A minibinder against a serine/threonine-protein phosphatase

The starting design was a minibinder of 69 residues that lay with its first strand paired against a strand of its target, a serine/threonine-protein phosphatase. All structures and outcomes described here were computed by a structure prediction model, not measured, and real binding may differ.

Target sequence: MKADSSSVSTSSTSSEKLEETRPSVLVRRIDDNNEVEEGGTTSSTQTTTSTSTTTTTSTTSTSDVSSAVINSGTRTADLDRQIETLMRCECLSEQEVKVLCAKAREILMQEGNVQRIDAPVTICGDVHGQFHDLMELFRVGGQVPETNYLFLGDFVDRGFYSVETFLLLLALKIRYPDRMMLIRGNHESRQITQVYGFYDECLRKYGSAVVWRCCTEVFDCLSLSAVINGRIFCVHGGLSPSIQTIDQIRTIDRKQEVPHDGNIFKLFFKKYF

Starting binder sequence: PLEPNEIVVFLFGDADDPDDARWIEIRAHIPPDDDGDDDDDADVEIVEVDPRYLADAEELADTLRDILS

The two are predicted to dock like this:
Amino acid sequence: MKADSSSVSTSSTSSEKLEETRPSVLVRRIDDNNEVEEGGTTSSTQTTTSTSTTTTTSTTSTSDVSSAVINSGTRTADLDRQIETLMRCECLSEQEVKVLCAKAREILMQEGNVQRIDAPVTICGDVHGQFHDLMELFRVGGQVPETNYLFLGDFVDRGFYSVETFLLLLALKIRYPDRMMLIRGNHESRQITQVYGFYDECLRKYGSAVVWRCCTEVFDCLSLSAVINGRIFCVHGGLSPSIQTIDQIRTIDRKQEVPHDGNIFKLFFKKYF
Amino acid sequence: PLEPNEIVVFLFGDADDPDDARWIEIRAHIPPDDDGDDDDDADVEIVEVDPRYLADAEELADTLRDILS
């Protein structure tokens, strides 16, 4: 339905799609009363963020693989090999993706809805499967773990290498959980990825929807926002208009699909954090 | 390798445009909290911008200056 799908988050056909022509970054100031202010700048279309809160498991290796054949050193070597493979823009096997996504969910479930981040940090907006631009970012801005990164969502869709891009970011998150911070964008949803390319890419590269499903379950576990130095509130897209404070964001149950009718939020900074 | 209290913002070009190979790079220094001078100007610099994104870069830089001032 064109009228129903004319909201900013939907449409897969060329004539019915809403155009997302520019990267989006939403940065806002928090006033002295910890209230949302309208004075911030919206850099693009306001989008729906998911609401979900779940404790992720720790970043420790899985202990179900004991020392006889496999140990934590072997698991680190597997992860480092997978990072190296992904850095060459090569896909992991479907089984490797399942394991990687399960580990990512464990880590992300332990993180809160609002990440606390200290400068120095490099912030990256929309990536949209632009794998080679991501490689250039790491070349110019520094490699993980030498540089701290905050990615503001929209990892997938539109570009040609969404699978390799997202899985590389997840692998780096698992490997360096304190150096790689990821928050959810509007494209980290089942509905939008079926329209803007990620679902089709997963089917083409793997022959089934299994990888897509694994990835979308990870989307649900992503944090919603971040605060840098207690002063800069970073979020990809809109939250409900009823959410006026950062504390309200902390209470959202984020482990779910992104709602269709996302809401706009306001950004606040407290100058004395 | 960033300076202490530095943030860098990178924005990629449009994924659907093969000629859009550039990005936006903005650097900002967060003033120390215990400076005691709430009127310190934030040091925000647009390091690189594809001309197609100049308006977005200026808007973001202005927002950062407002937040950090």

Binder residues E6, V8 and F10 formed backbone hydrogen bonds along target V121, I123 and G125. Beside this pairing, the binder's aromatic F10, F12 and W23 covered a target helix bearing L137 and V140, while its I7 and V9 rested on target I123. A binder loop brought I30 and P31 to the region of target R231. The binder's helix met an earlier stretch of the target chain, with D56 forming a salt bridge to target R22 and I67 lying against target V27, R28 and R29. Each trial made replacements in the parent sequence, meaning the best design up to that point, and was compared with it.

The first trial, D66E, ranked about level with the parent sequence and was not kept. In the binder's helix, D66 had only grazed target R29. With glutamate there, a backbone hydrogen bond to R29 appeared, but binder T63 lost its contact with target V27.

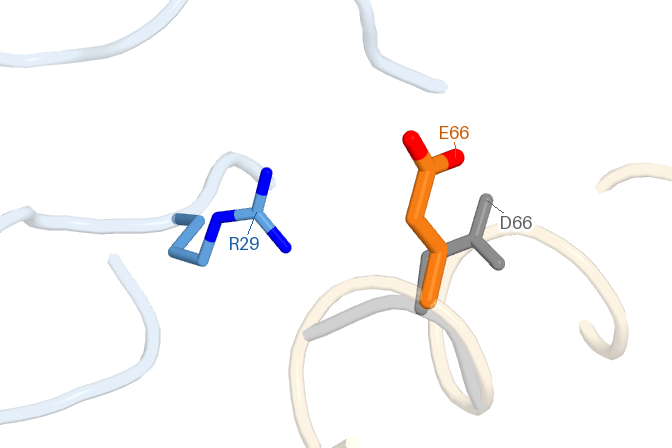
D66E beside target R29, with the old side chain in gray, the new one in orange and the target in blue. Here and below, any dashes link polar atoms that lie close in one sampled model; a bond that most other predictions lack is treated as absent in the text.

F12E, in the binder's first strand, ranked far lower and was discarded. The phenylalanine had been nestled among target C124, V127, Q130, D133, L134 and L137, whereas the variant could not be placed reliably on the target. A carboxylate probably suited this site poorly, since it would have to shed water among nonpolar side chains and approach the like charge of D133.

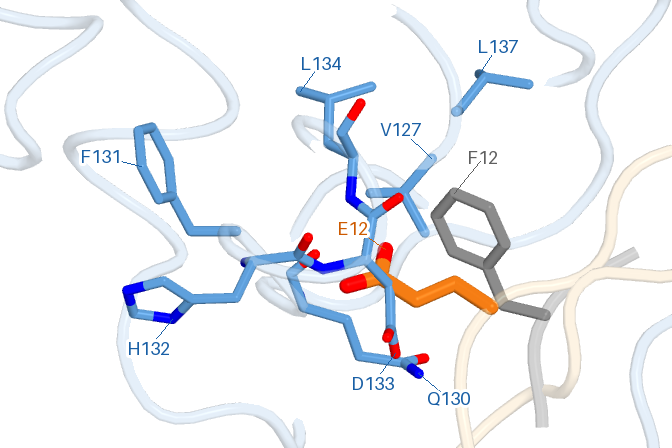
F12E superimposed on the parent pose, with target V127, Q130, D133, L134 and L137 among the residues drawn.

I67V, in the binder's helix, left the ranking essentially unchanged and was not adopted. Valine preserved the contacts with target V27, R28 and R29 and also met target I232, while binder S69 gained a backbone hydrogen bond to R29. A smaller branched side chain seemed sufficient, and the added contacts brought no evident advantage.

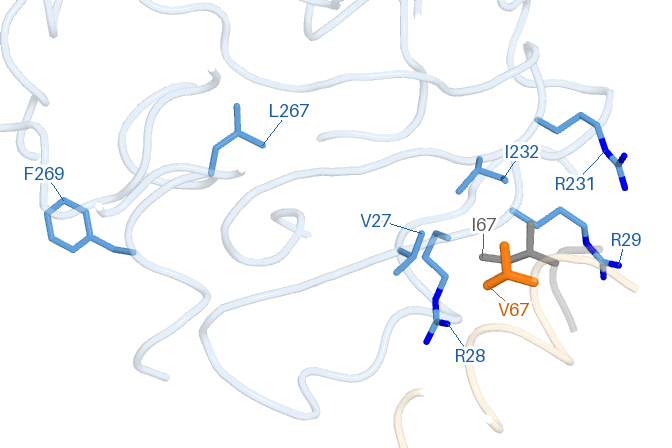
I67V with target V27, R28, R29, R231 and I232 and their neighbours.

The paired replacements F12W and E59R also performed on a par with the parent sequence, and neither was retained. The binder shifted, and tryptophan kept only target D133 and L137 from the former surroundings of F12. Binder position 59, in the helix, had no persistent target contact with either charge. Set beside F12E, the result suggested that position 12 accepted another aromatic ring much more readily than an acid.

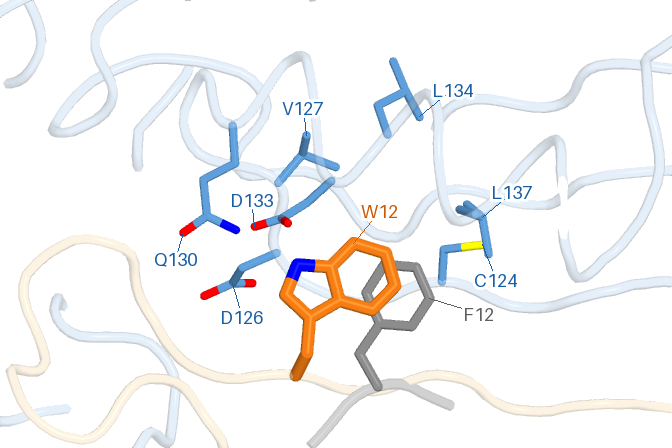
F12W among target C124, D126, V127, Q130, D133, L134 and L137.

E3G outperformed the parent sequence in silico and was carried forward. This loop position near the binder's amino terminus only brushed target P120, before and after, and binder T63 lost its contact with target V27. The contacts did not explain the gain, although glycine may have let the loop enter the first strand with less strain.

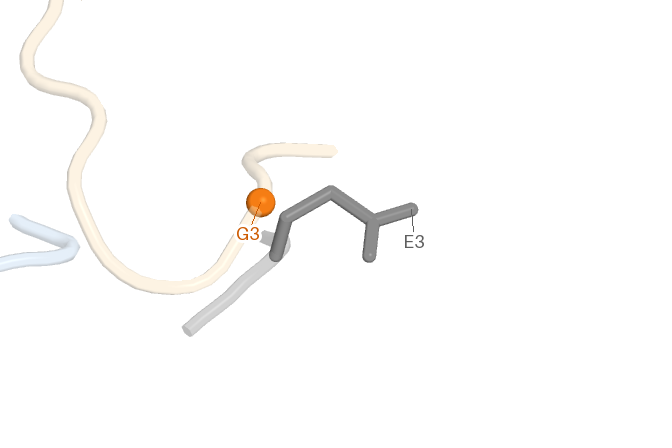
E3G, with no target residue near enough to be drawn.

V8A together with L68V was far inferior by the score, and the pair was dropped. Binder V8 had paired with target V121 and I123, but in the shifted pose A8 paired with target R231 and F233 instead. In the binder's helix, L68 had rested on target I232 and made a backbone hydrogen bond to R231, whereas V68 held no lasting contact. Binder L2 and I30 lost contacts as well. The strand had changed partners, but this trial alone could not assign that to either replacement.

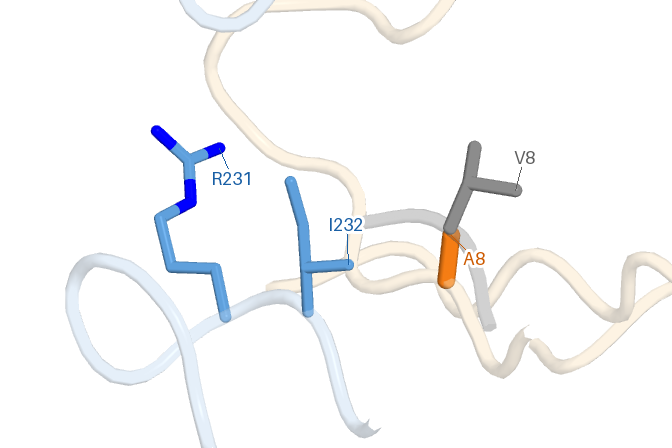
V8A near target R231 and I232, with the old binder superimposed on the new pose.

V8A together with A15S ranked higher, and both joined E3G in the parent sequence. A8 kept the backbone bonds to target V121 and I123 and the contact with T122. In the loop after the strand, S15 touched target Q130 as lightly as alanine had, but neighbouring binder D16 now lay against Q130 and formed hydrogen bonds to the backbone of target F131 and H132. Aspartate is well suited to the exposed amide groups at the start of a helix, which may account for the gain, although neither replacement could be credited alone. Since alanine was acceptable here, the preceding loss probably arose from L68V or from that particular combination.

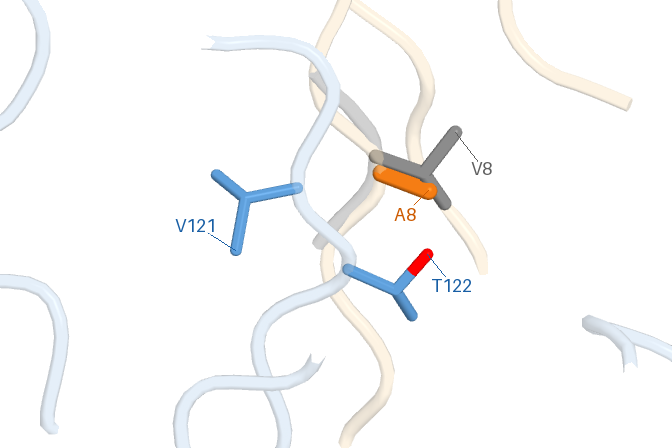
V8A beside target V121 and T122.

L2K with I67M underperformed in silico and was set aside. Binder L2 had lain on target P120 and V121, whereas lysine merely skimmed P120. Methionine kept the helix's contacts with target V27, R28 and R29 and added a backbone hydrogen bond to R29. Elsewhere, binder L11 parted from target P23, and binder I30 and L68 from target R231. Either the loss of a nonpolar contact at position 2 or the longer side chain at 67 could have unsettled the interface.

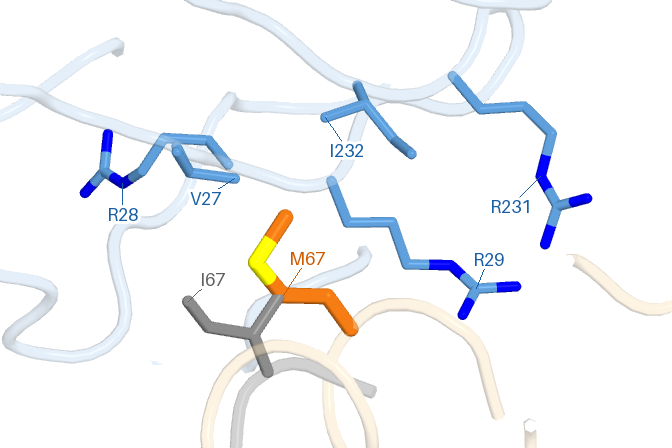
I67M with target V27, R28, R29, R231 and I232.

A21V ranked far below the parent sequence and was rejected. The alanine, in the loop before the binder's second strand, had sat against target E136, and with valine no dependable pose emerged. There may have been room for a methyl group against the target helix but not for a branched side chain.

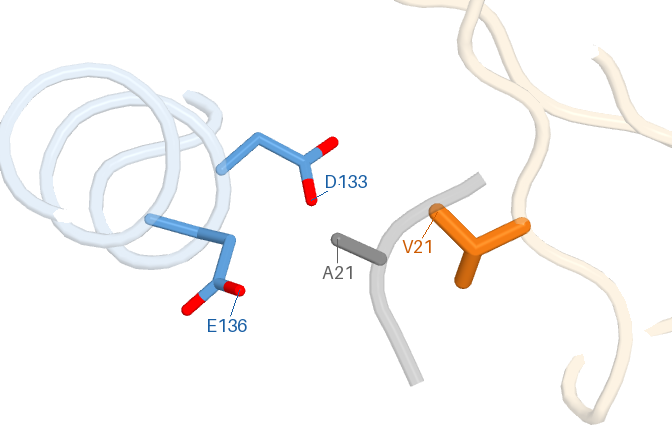
A21V overlaid on the parent pose, beside target D133 and E136.

G3D combined with N5M was also far inferior by the score and went no further. Both binder loop residues had been marginal to the interface, G3 near target P120 and N5 near target A119, P120 and N229, yet the variant's placement became uncertain. Such light contacts did not explain the loss. Glycine and asparagine both adopt backbone angles that many residues avoid, so an effect on loop shape was possible.

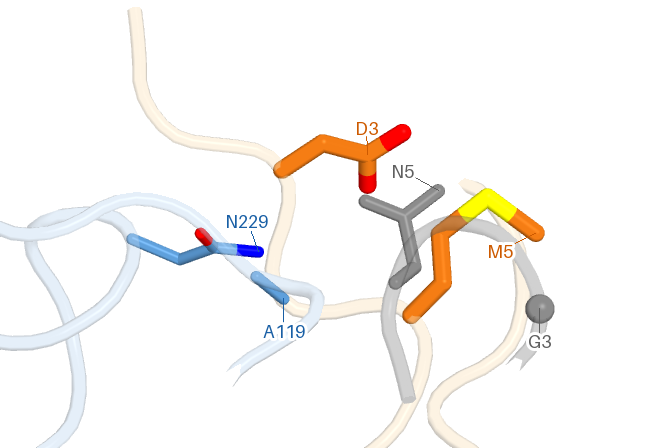
N5M and G3D overlaid on the parent pose, with target A119 and N229.

N5S with I30M underperformed by a wide margin in silico, and the parent sequence stood. Binder N5 had made only glancing contacts, while binder I30 had fitted against target N229, R231 and I232. The variant had no reliable pose. The branched shape of isoleucine may have mattered, but this trial and the previous one both removed N5, so the cause remained open.

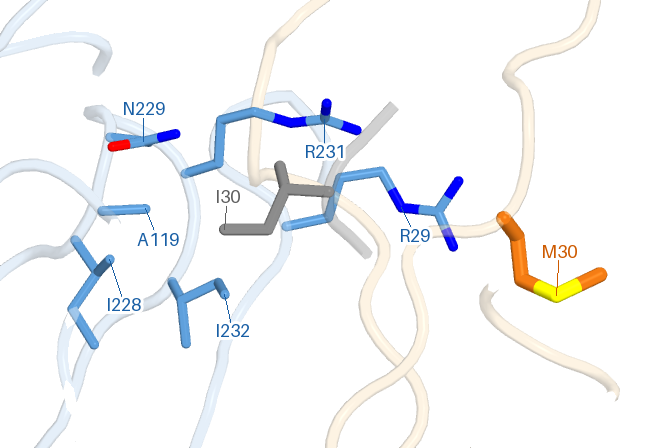
I30M superimposed on the parent pose, with target residues including I228, N229, R231 and I232.

D14P made no appreciable difference to the ranking and was not kept. Aspartate and proline alike only grazed target Q130 from the loop after the binder's first strand. This position apparently tolerated both the loss of a charge and a more constrained backbone.

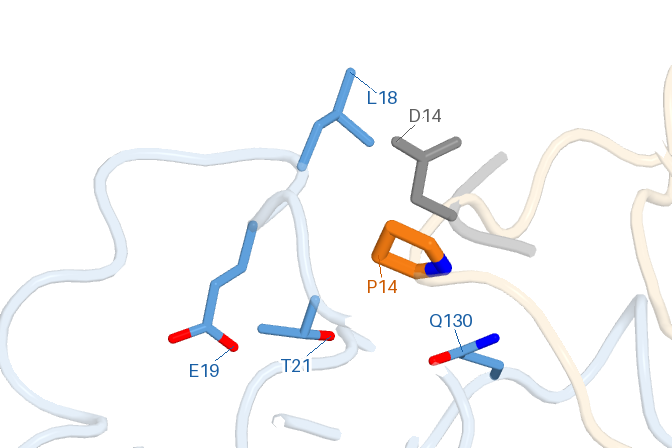
D14P with target L18, E19, T21 and Q130.

D33Q likewise ranked alongside the parent sequence, which stayed as it was. The binder's loop aspartate had formed a salt bridge with target R231, and glutamine simply lay against that arginine. Binder L2 lost target V121, and binder I30 lost target I232. The salt bridge appeared dispensable, as ion pairs often are when water can compete for them.

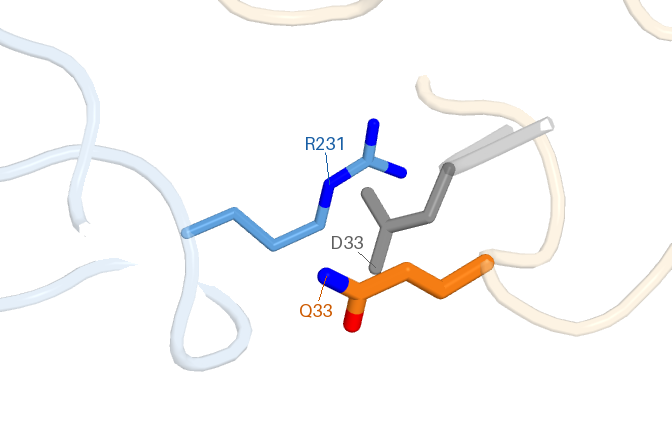
D33Q beside target R231.

F10M ranked far lower and was discarded. From the binder's first strand, F10 had made backbone hydrogen bonds with target I123 and G125 while its ring lay on target T122, L137 and V140. The methionine variant could not be positioned with confidence. Nonpolar character alone seemed insufficient, and the broad, rigid ring was probably needed to fill the space between the target's strand and helix.

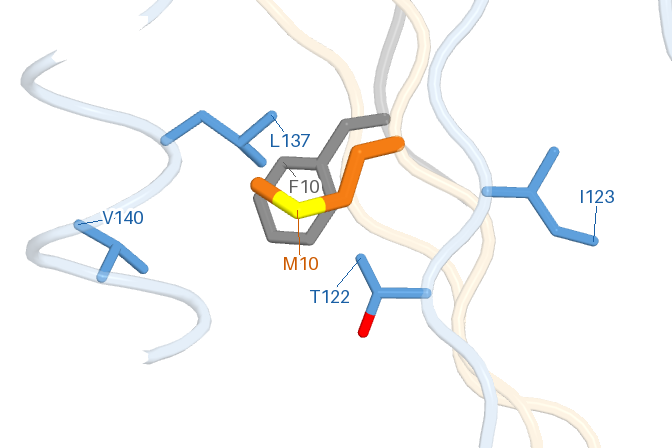
F10M overlaid on the parent pose, with target T122, I123, L137 and V140.

E25H, in the binder's second strand, was superior by the score and entered the parent sequence. Histidine, like glutamate, made only faint contact with target V140. Binder L2 and I7 lost contact with target V121, and binder I30 with target R231, so the contacts offered no clear explanation. Removing a negative charge from a very acidic binder, close to a nonpolar target residue, may have helped.

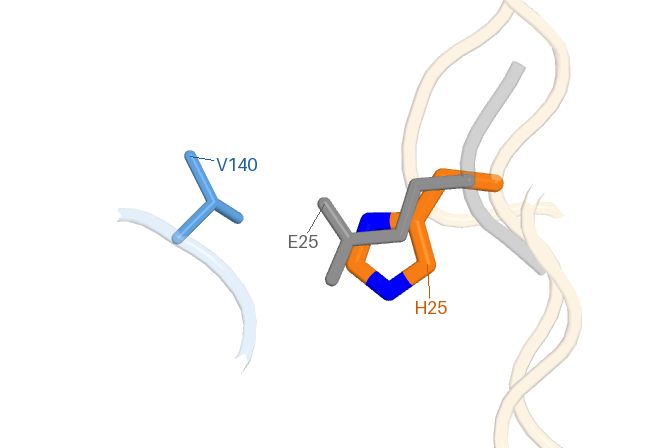
E25H beside target V140.

F10Q was inferior by the score and was not adopted. Glutamine still met target T122 and L137 and kept the backbone pairing with I123, but it lost V140, G141 and the bond to G125. Binder W23 also came away from target E136, L137 and V140, although binder I7 regained target V121. The F10 ring thus seemed to support the neighbouring tryptophan as well. Polar glutamine retained a pose where methionine, in an earlier parent sequence, had not, which again argued against hydrophobicity as the whole explanation.

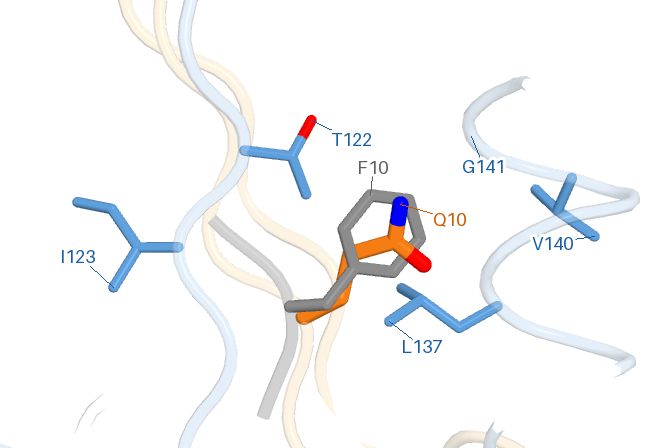
F10Q among target T122, I123, L137, V140 and G141.

L11V with E59R ranked about the same as the parent sequence, and neither was taken up. Binder L11, in the first strand, had touched target P23 and V25, while the shorter valine reached only P23. Binder position 59 again formed no stable contact before or after. The reach to V25 appeared to matter little.

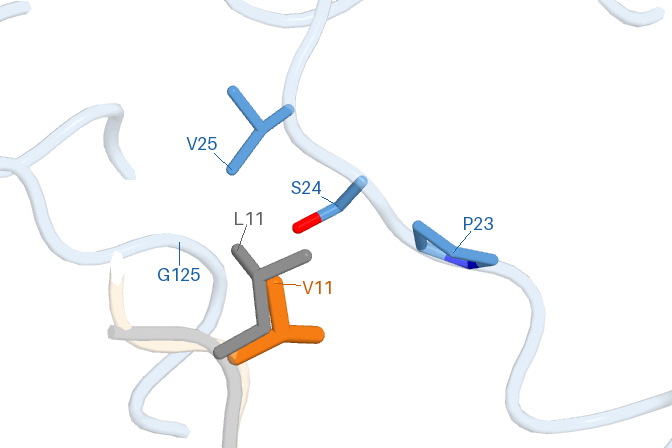
L11V with target P23, S24, V25 and G125.

The best design overall carried E3G, V8A, A15S and E25H. It ranked far higher than the starting design, and its interface was predicted with confidence.

Final binder sequence: PLGPNEIAVFLFGDSDDPDDARWIHIRAHIPPDDDGDDDDDADVEIVEVDPRYLADAEELADTLRDILS

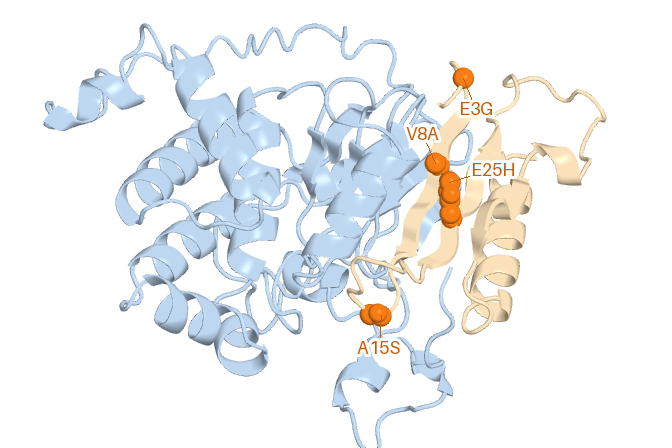
The final complex, with the target in pale blue, the binder in pale orange and the side chains that differ from the start as orange spheres.

Against this target, the predictions favored a binder strand paired through positions 8 and 10 with target V121, I123 and G125, and aromatic side chains covering the helix around target L137 and V140. In the binder, this meant phenylalanine at 10 and an aromatic ring at 12, with W23 alongside and a small alanine at 21. Binder D16 engaged the start of that target helix, nonpolar I30 and L68 lay on target I232, and isoleucine or valine served at 67 against target V27 to R29. The gains came with modest changes around the aromatic core: glycine at 3, alanine at 8 together with serine at 15, and histidine at 25. Binder positions 11, 14, 33, 59 and 66 tolerated the replacements tried.

The predictions disfavored an acid at binder position 12, loss of the ring at 10 and valine at 21. They also gave reason for caution in replacing binder L2, G3, N5, I30 or L68, or placing methionine at 67, although those losses were seen only in paired replacements.